# Mutations in a nanobody designed against a Loigolactobacillus phage capsid protein

The target is a phage capsid protein from Loigolactobacillus, or possibly one domain of it.

Target sequence: MIKTIDQDLFDTLFKISTVLGYDTFDVRPPSSTAYPFVQIGDVHVTPRATKNVLVGSSFITIELFGDHTQRKLLSDMMGAIFMAAVNLRQLQGYRVAANISASSSRMSKDTSVPNTILWHGVIDLEYRIL

Starting nanobody, numbered sequentially along the chain: QVQLQESGGGLVQAGGSLRLSCAGSGRMTDILRTAWFRQAPGKEREFVSSIKYDGSDTVYRDSVKGRFTIARDNAANAVYLQMNSLKPEDTAVYYCAALDRITYYLYWGQGTQVTVSS

Structure prediction before any mutation:
Amino acid sequence: MIKTIDQDLFDTLFKISTVLGYDTFDVRPPSSTAYPFVQIGDVHVTPRATKNVLVGSSFITIELFGDHTQRKLLSDMMGAIFMAAVNLRQLQGYRVAANISASSSRMSKDTSVPNTILWHGVIDLEYRIL
Amino acid sequence: QVQLQESGGGLVQAGGSLRLSCAGSGRMTDILRTAWFRQAPGKEREFVSSIKYDGSDTVYRDSVKGRFTIARDNAANAVYLQMNSLKPEDTAVYYCAALDRITYYLYWGQGTQVTVSS
Repeated sequence: MIKTIDQDLFDTLFKISTVLGYDTFDVRPPSSTAYPFVQIGDVHVTPRATKNVLVGSSFITIELFGDHTQRKLLSDMMGAIFMAAVNLRQLQGYRVAANISASSSRMSKDTSVPNTILWHGVIDLEYRIL
Repeated sequence: QVQLQESGGGLVQAGGSLRLSCAGSGRMTDILRTAWFRQAPGKEREFVSSIKYDGSDTVYRDSVKGRFTIARDNAANAVYLQMNSLKPEDTAVYYCAALDRITYYLYWGQGTQVTVSS
């Protein structure tokens, strides 16, 4: 089975998150969904022209949500996912390497749910195809 | 490297039980977690359960909680999925997966068919 790089990257990170034990979604889950959970965002691929070679970069965002009591837990989950993501070298059909300097993680308060304070983690990753 | 072989699938009537086994060989000391996934015809492969290498920290998808139990036998390098109160919607090929703790590569077995008839 041949997958595009974006699908392979999405599927691999999704599976890793679930194997790590996290409730993981490809789209925003129903509001009744228990915290914490992980949402794997869409992958987008952009060609990157270098002075010598046209190469592709793949970008993906991973979001994590926790209730007001779960700041430490969410931080631990973000650490585990980030460590797995930056060490990832082999997808189903592609070899990749994370561009650590262009990748980041951050946590902030999220007030998008009325009368509720949530913790929101965002992991931004850039991968190169090897 | 790591090799995984599933066994224990078969045909069972609704309400019945099966026990799947995932036998591992190779560098099993490099494995962080072992998991079961399943794939019904025409559907995406979906997570079922996982267990940490030391037998602790089990996780289940909601639809199998209370019916399925994952367990590890470190002496046998094996992980088991005890499936009770089986339903027709549990019909799928069941795959064992192992997550490498260093490279985060997922090793996969070849799968074992579980068929639950009504």

None of these binders has been made or tested, and every structure and effect on binding is a prediction.

## S50G and T103Y

In the starting nanobody, S50 in CDR2 hydrogen-bonds to the backbone of target V19, while T103 in CDR3 grazes target N87, L88 and R89. With S50G and T103Y together, computed binding goes down sharply, and the starting design remains the incumbent. G50 makes no stable contact, and Y103 only brushes N87 and L88. Losing the serine hydroxyl is a plausible cause, although the tyrosine may also contribute.

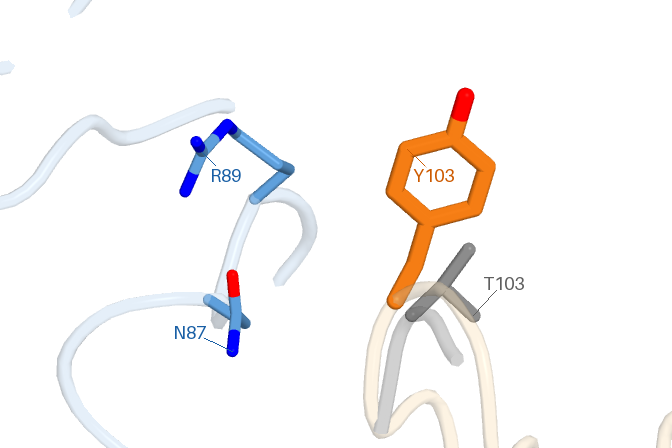
T103Y near target N87 and R89, with the old side chain in gray, the new one in orange and target residues in blue. In every panel, a dashed line is a polar contact in that particular model; some don't hold up in repeat predictions, and the text doesn't count them.

## S50T

S50T alone alters the serine that bonds to the target's V19 backbone. The predicted effect is positive, and this variant becomes the incumbent. T50 preserves the hydrogen bond and also rests against V19. Threonine offers a hydroxyl and a methyl group together, which probably suits a site where an accessible backbone lies beside a hydrophobic side chain.

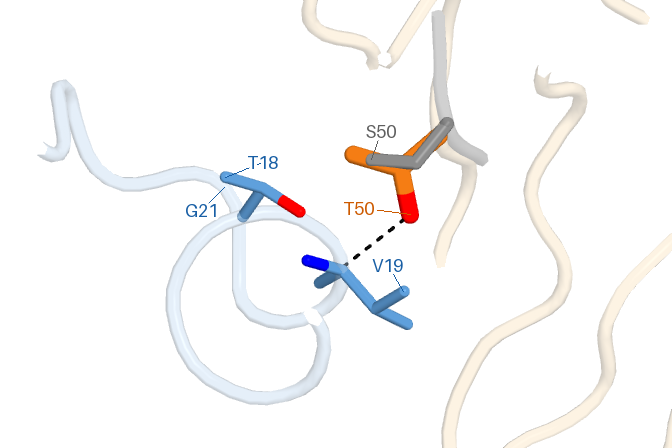
S50T beside target T18, V19 and G21.

## I31H and T50S

I31H replaces a CDR1 residue with no lasting target contact, and T50S reverts the threonine that bonds to and touches target V19. The pair is predicted to be damaging and is dropped. H31 finds no partner either, while S50 keeps the hydrogen bond but loses the packing. This agrees with a role for the threonine methyl, though an indirect effect of H31 cannot be excluded.

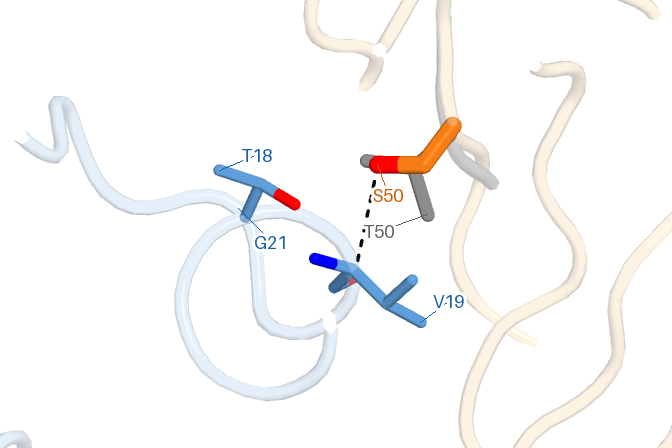
T50S with target T18, V19 and G21.

## Y105Q and L106I

Y105Q and L106I change neighbors in CDR3 that lie against target Q90 and V19, respectively. Computed binding stays about level, so the incumbent stands. Q105 has no persistent contact, I106 touches target K15 and I16, and the nanobody's T50 loses its packing against V19. Gains and losses may cancel, or the tyrosine's contact with Q90 may simply matter little.

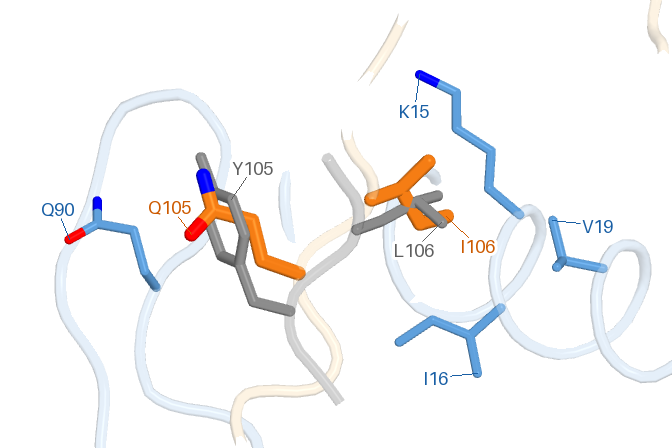
L106I and Y105Q with target K15, I16, V19 and Q90.

## V59Q and L99I

V59Q alters a CDR2 residue resting on target G21, and L99I a CDR3 residue that meets the hydrophobic I16, V19 and L20 of a target helix. The predicted effect is neutral, and neither mutation is adopted.

Q59 stays against G21 and hydrogen-bonds to its backbone, while I99 retains V19 and L20 but not I16. Elsewhere, nanobody E44 forms a salt bridge with target K3, the T103 backbone bonds to target N87, and Y104 reaches target A80. T50 no longer leans on V19, nor Y105 on Q90. The interface appears to shift without net benefit, possibly because the mutations offset each other.

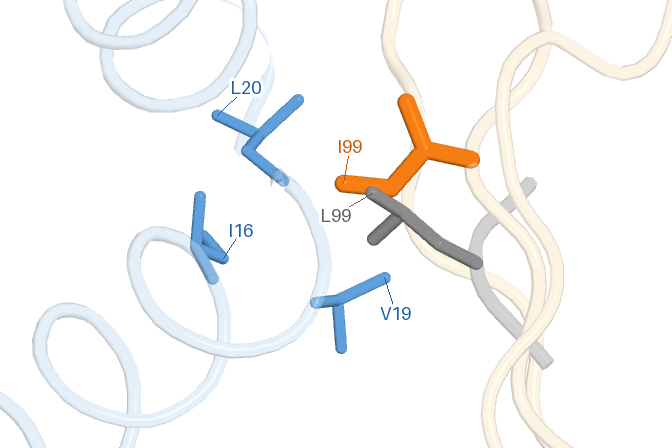
L99I facing target I16, V19 and L20.

## T50D and Y104F

T50D replaces the threonine anchored to target V19, and Y104F removes the hydroxyl from a CDR3 tyrosine lying on target M83 and A84. The predicted effect is strongly negative, and the incumbent is kept. The variant cannot be placed reliably on the target, so its contacts are unknown. Aspartate is the likelier culprit, since it brings a charge next to V19 and normally cannot donate a hydrogen bond, but the two mutations are not separated.

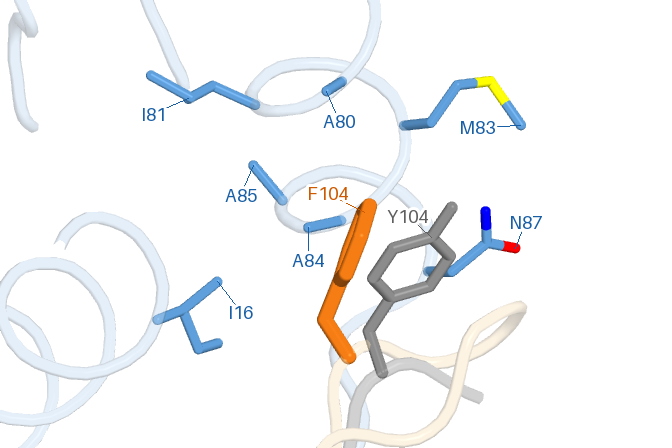
Y104F, laid onto the incumbent's pose, among target residues including A80, M83, A84 and N87.

## V59P

V59P substitutes proline for the valine that sits against target G21. Computed binding goes down, and valine stays. P59 still touches G21, and nanobody R33 even gains a hydrogen bond to the backbone of target L20, so the contacts do not explain the decline. Proline may strain the strand leading out of CDR2.

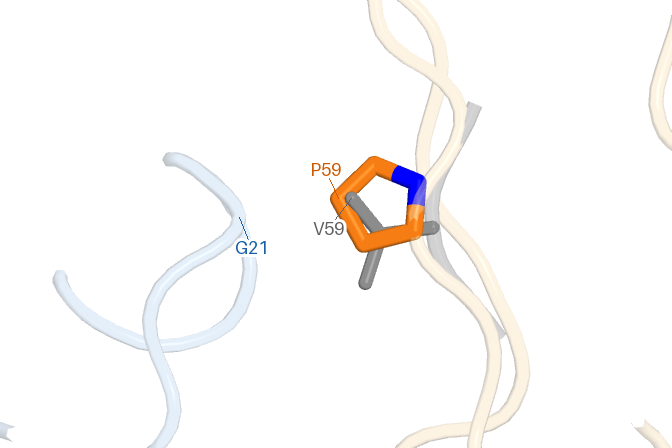
V59P next to target G21.

## Y104K

Y104K exchanges the aromatic ring covering target M83 and A84 for a flexible, positively charged chain. This mutation is predicted to be severely damaging and is discarded. No dependable binding pose emerges. Because it is the only change, it shows that position 104 is sensitive, presumably because this nonpolar helical surface rewards a broad ring and offers little to compensate a buried charge.

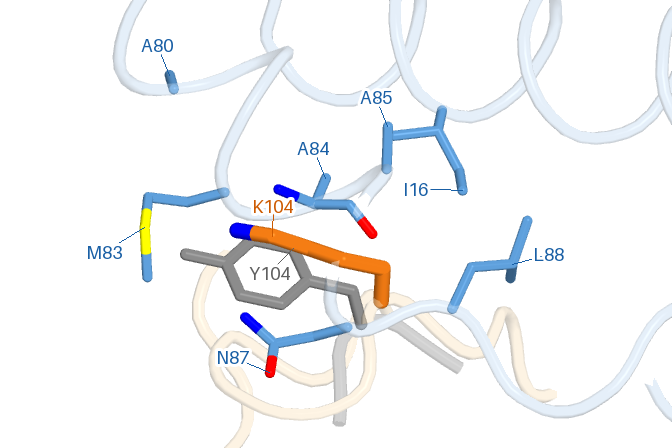
Y104K, superimposed on the incumbent's pose, with target residues including I16, A80, M83 and A84.

## L99I and T103Q

L99I again replaces the leucine touching target I16, V19 and L20, now alongside T103Q, where threonine only skims target N87 and L88. The combination is predicted to be advantageous, and the new incumbent carries T50, I99 and Q103.

I99 contacts V19 and L20, and the Q103 backbone hydrogen-bonds to N87. Nanobody E44 pairs with target K3, and Y104 extends onto target L20 and A80, while the packing of T50 against V19 and of Y105 against Q90 is lost. Much the same rearrangement accompanies V59Q with L99I, suggesting that isoleucine, branched close to its backbone, reseats CDR3. This variant alone cannot apportion the improvement.

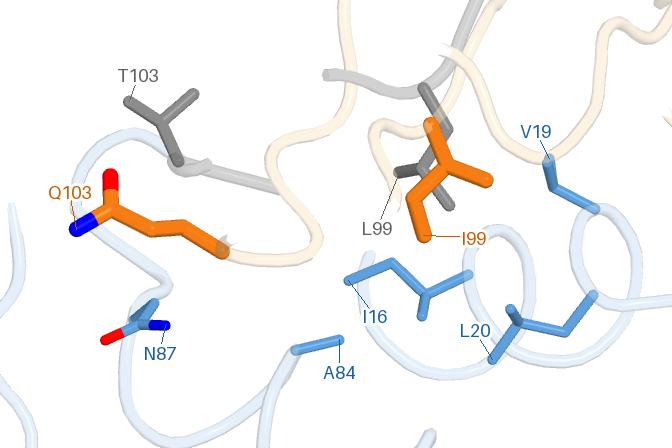
L99I and T103Q with target I16, V19, L20, A84 and N87.

## T50S and Q103T

T50S and Q103T restore the starting residues at two positions that hydrogen-bond to the target, at the V19 backbone and at N87. The predicted effect is negative, so both reversions are rejected. S50 loses its bond and merely grazes target T18, V19 and G21, whereas T103 maintains the backbone bond to N87. That bond therefore does not require glutamine, and the loss at position 50 is the more visible explanation.

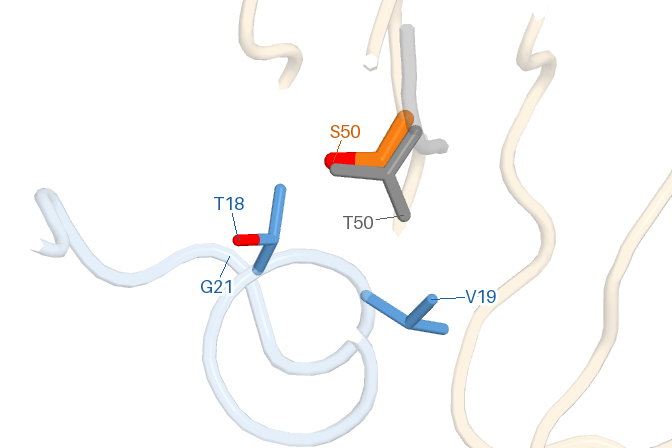
T50S alongside target T18, V19 and G21.

## I99L

I99L alone reverts the isoleucine that lies against target V19 and L20. Computed binding falls, and the incumbent keeps I99.

Leucine touches the same target residues, but the surroundings change. Nanobody T50, Y105 and L106 regain contact with target V19, Q90 and K15, respectively. The salt bridge from nanobody E44 to target K3 disappears, as does the bond from Q103 to N87, although E44 also escapes the like charge of target D11. Isoleucine thus contributes in its own right in this background, probably by positioning the rest of the interface.

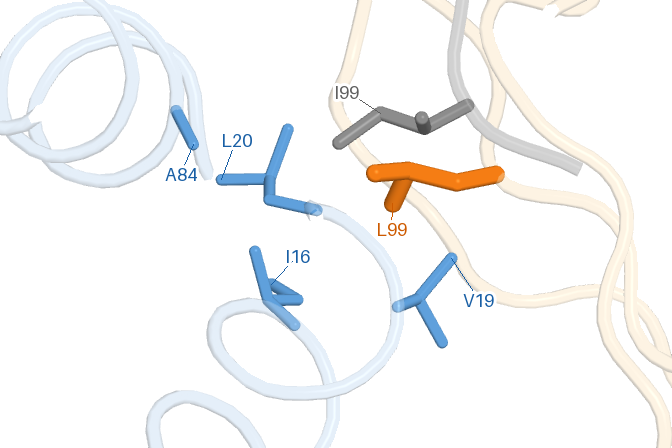
I99L with target I16, V19, L20 and A84.

## T50L and Q103L

T50L and Q103L put leucine in place of the polar residues bonded to the target's V19 backbone and to N87. The pair is predicted to be damaging and is not retained. L103 keeps the backbone bond, but L50 has no hydroxyl and makes only glancing contact with target T18, V19 and G21. Nanobody V59 loses target G21, while L106 gains target I16. Hydrophobic bulk seems a poor substitute for threonine's small, hydrogen-bonding side chain, though L103 may share the cost.

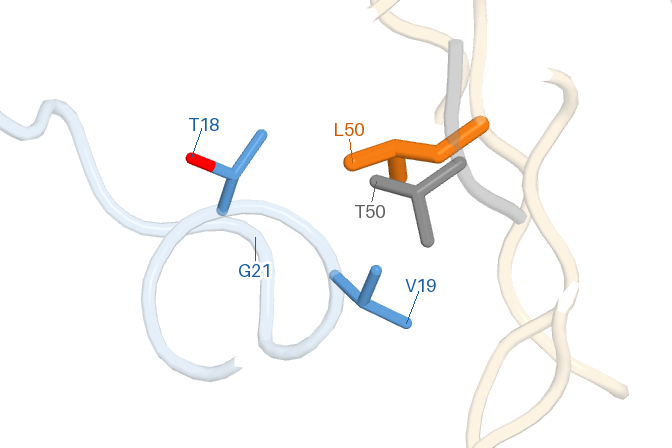
T50L near target T18, V19 and G21.

## D57S and Y105L

D57S removes a charge from a CDR2 position with no stable target contact, and Y105L replaces a tyrosine that now lies against target N87. Computed binding goes up, and both mutations join the incumbent. S57 remains unengaged, and L105 keeps the N87 contact. Nanobody T50 settles against target V19 again and I99 reaches target I16, while L106 loosens from V19. The smaller leucine may allow a closer fit to that helix, but removal of the aspartate could also be responsible.

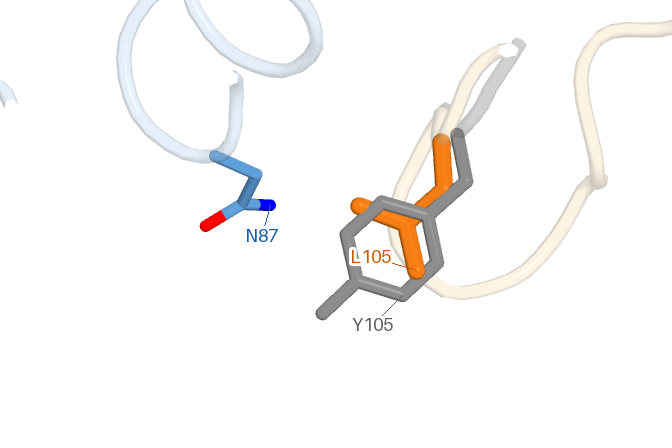
Y105L beside target N87.

## L32F and Y104W

L32F enlarges a CDR1 residue that just brushes target L20, and Y104W enlarges the ring spanning target L20, A80, M83 and A84. The predicted effect is negative, leaving the incumbent unchanged. F32 now presses against L20, but W104 retains only A80, M83 and A84, and nanobody T50 loses its packing against target V19. The larger rings may crowd this part of the interface, though neither is assessed alone.

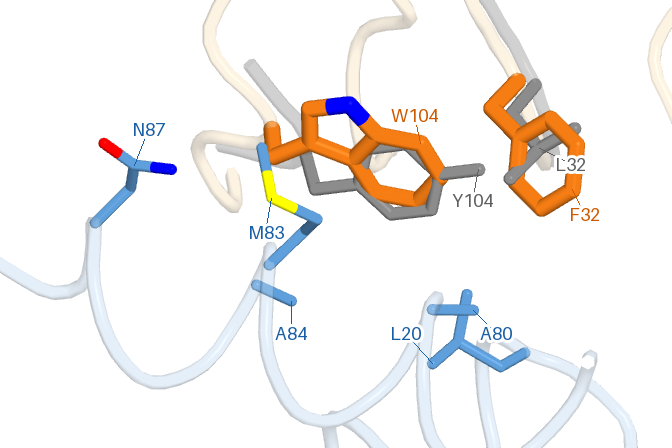
Y104W and L32F with target L20, A80, M83, A84 and N87.

## L105F and L106N

L105F changes the leucine resting on target N87, and L106N the leucine in light contact with target I16 and V19. Computed binding drops steeply, and the incumbent stays. Without a trustworthy pose, any explanation is tentative. Earlier designs accommodate an aromatic residue at 105, which casts more suspicion on the polar asparagine beside a hydrophobic patch.

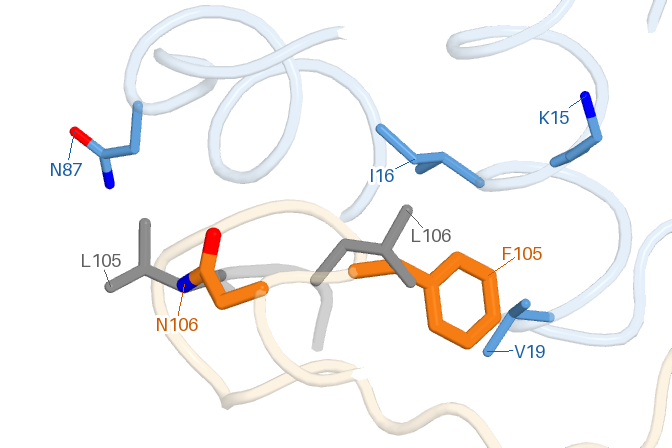
L105F and L106N, overlaid on the incumbent's pose, with target K15, I16, V19 and N87.

## The final design and what the target favors

The best design carries S50T, D57S, L99I, T103Q and Y105L. Its interface is confidently modelled, and its predicted binding is far better than that of the starting nanobody.

Final sequence: QVQLQESGGGLVQAGGSLRLSCAGSGRMTDILRTAWFRQAPGKEREFVSTIKYDGSSTVYRDSVKGRFTIARDNAANAVYLQMNSLKPEDTAVYYCAAIDRIQYLLYWGQGTQVTVSS

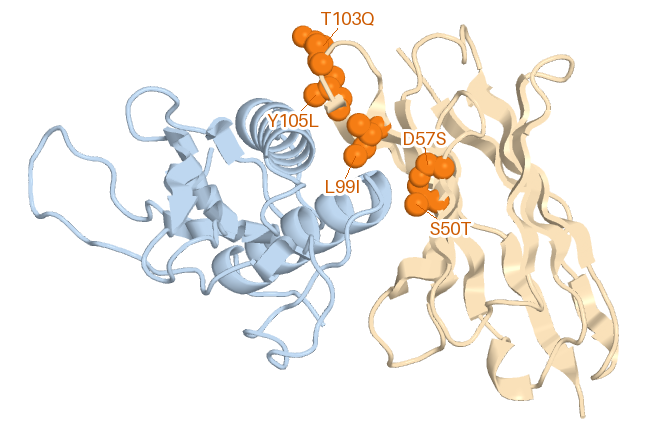
The final complex, with the target in pale blue, the nanobody in pale orange and the side chains that differ from the start as orange spheres.

The predictions favor a binder that covers the helical surface around target V19 and L20 and extends to A80, M83, A84 and N87. Nanobody R33, A35, F37, F47 and W108 line the stretch from target K15 to L20, and E44 pairs with target K3 despite the nearby D11. These positions are never mutated, so their preferences remain unknown.

Among the varied nanobody positions, the clearest predicted preferences are threonine at 50, which both bonds to and packs against target V19, and isoleucine over leucine at 99. Tyrosine is the best residue tried at 104, where its ring links the two hydrophobic patches. Position 103 bonds through its backbone, so the case for glutamine is weaker, and L105 and S57 are supported only as a pair. Valine suffices at 59, and an aliphatic residue is the safer choice at 106.

The predictions argue directly against lysine at 104 and proline at 59. Paired mutations also suggest avoiding glycine, aspartate or leucine at 50, larger rings at 32 and 104 together, and asparagine at 106.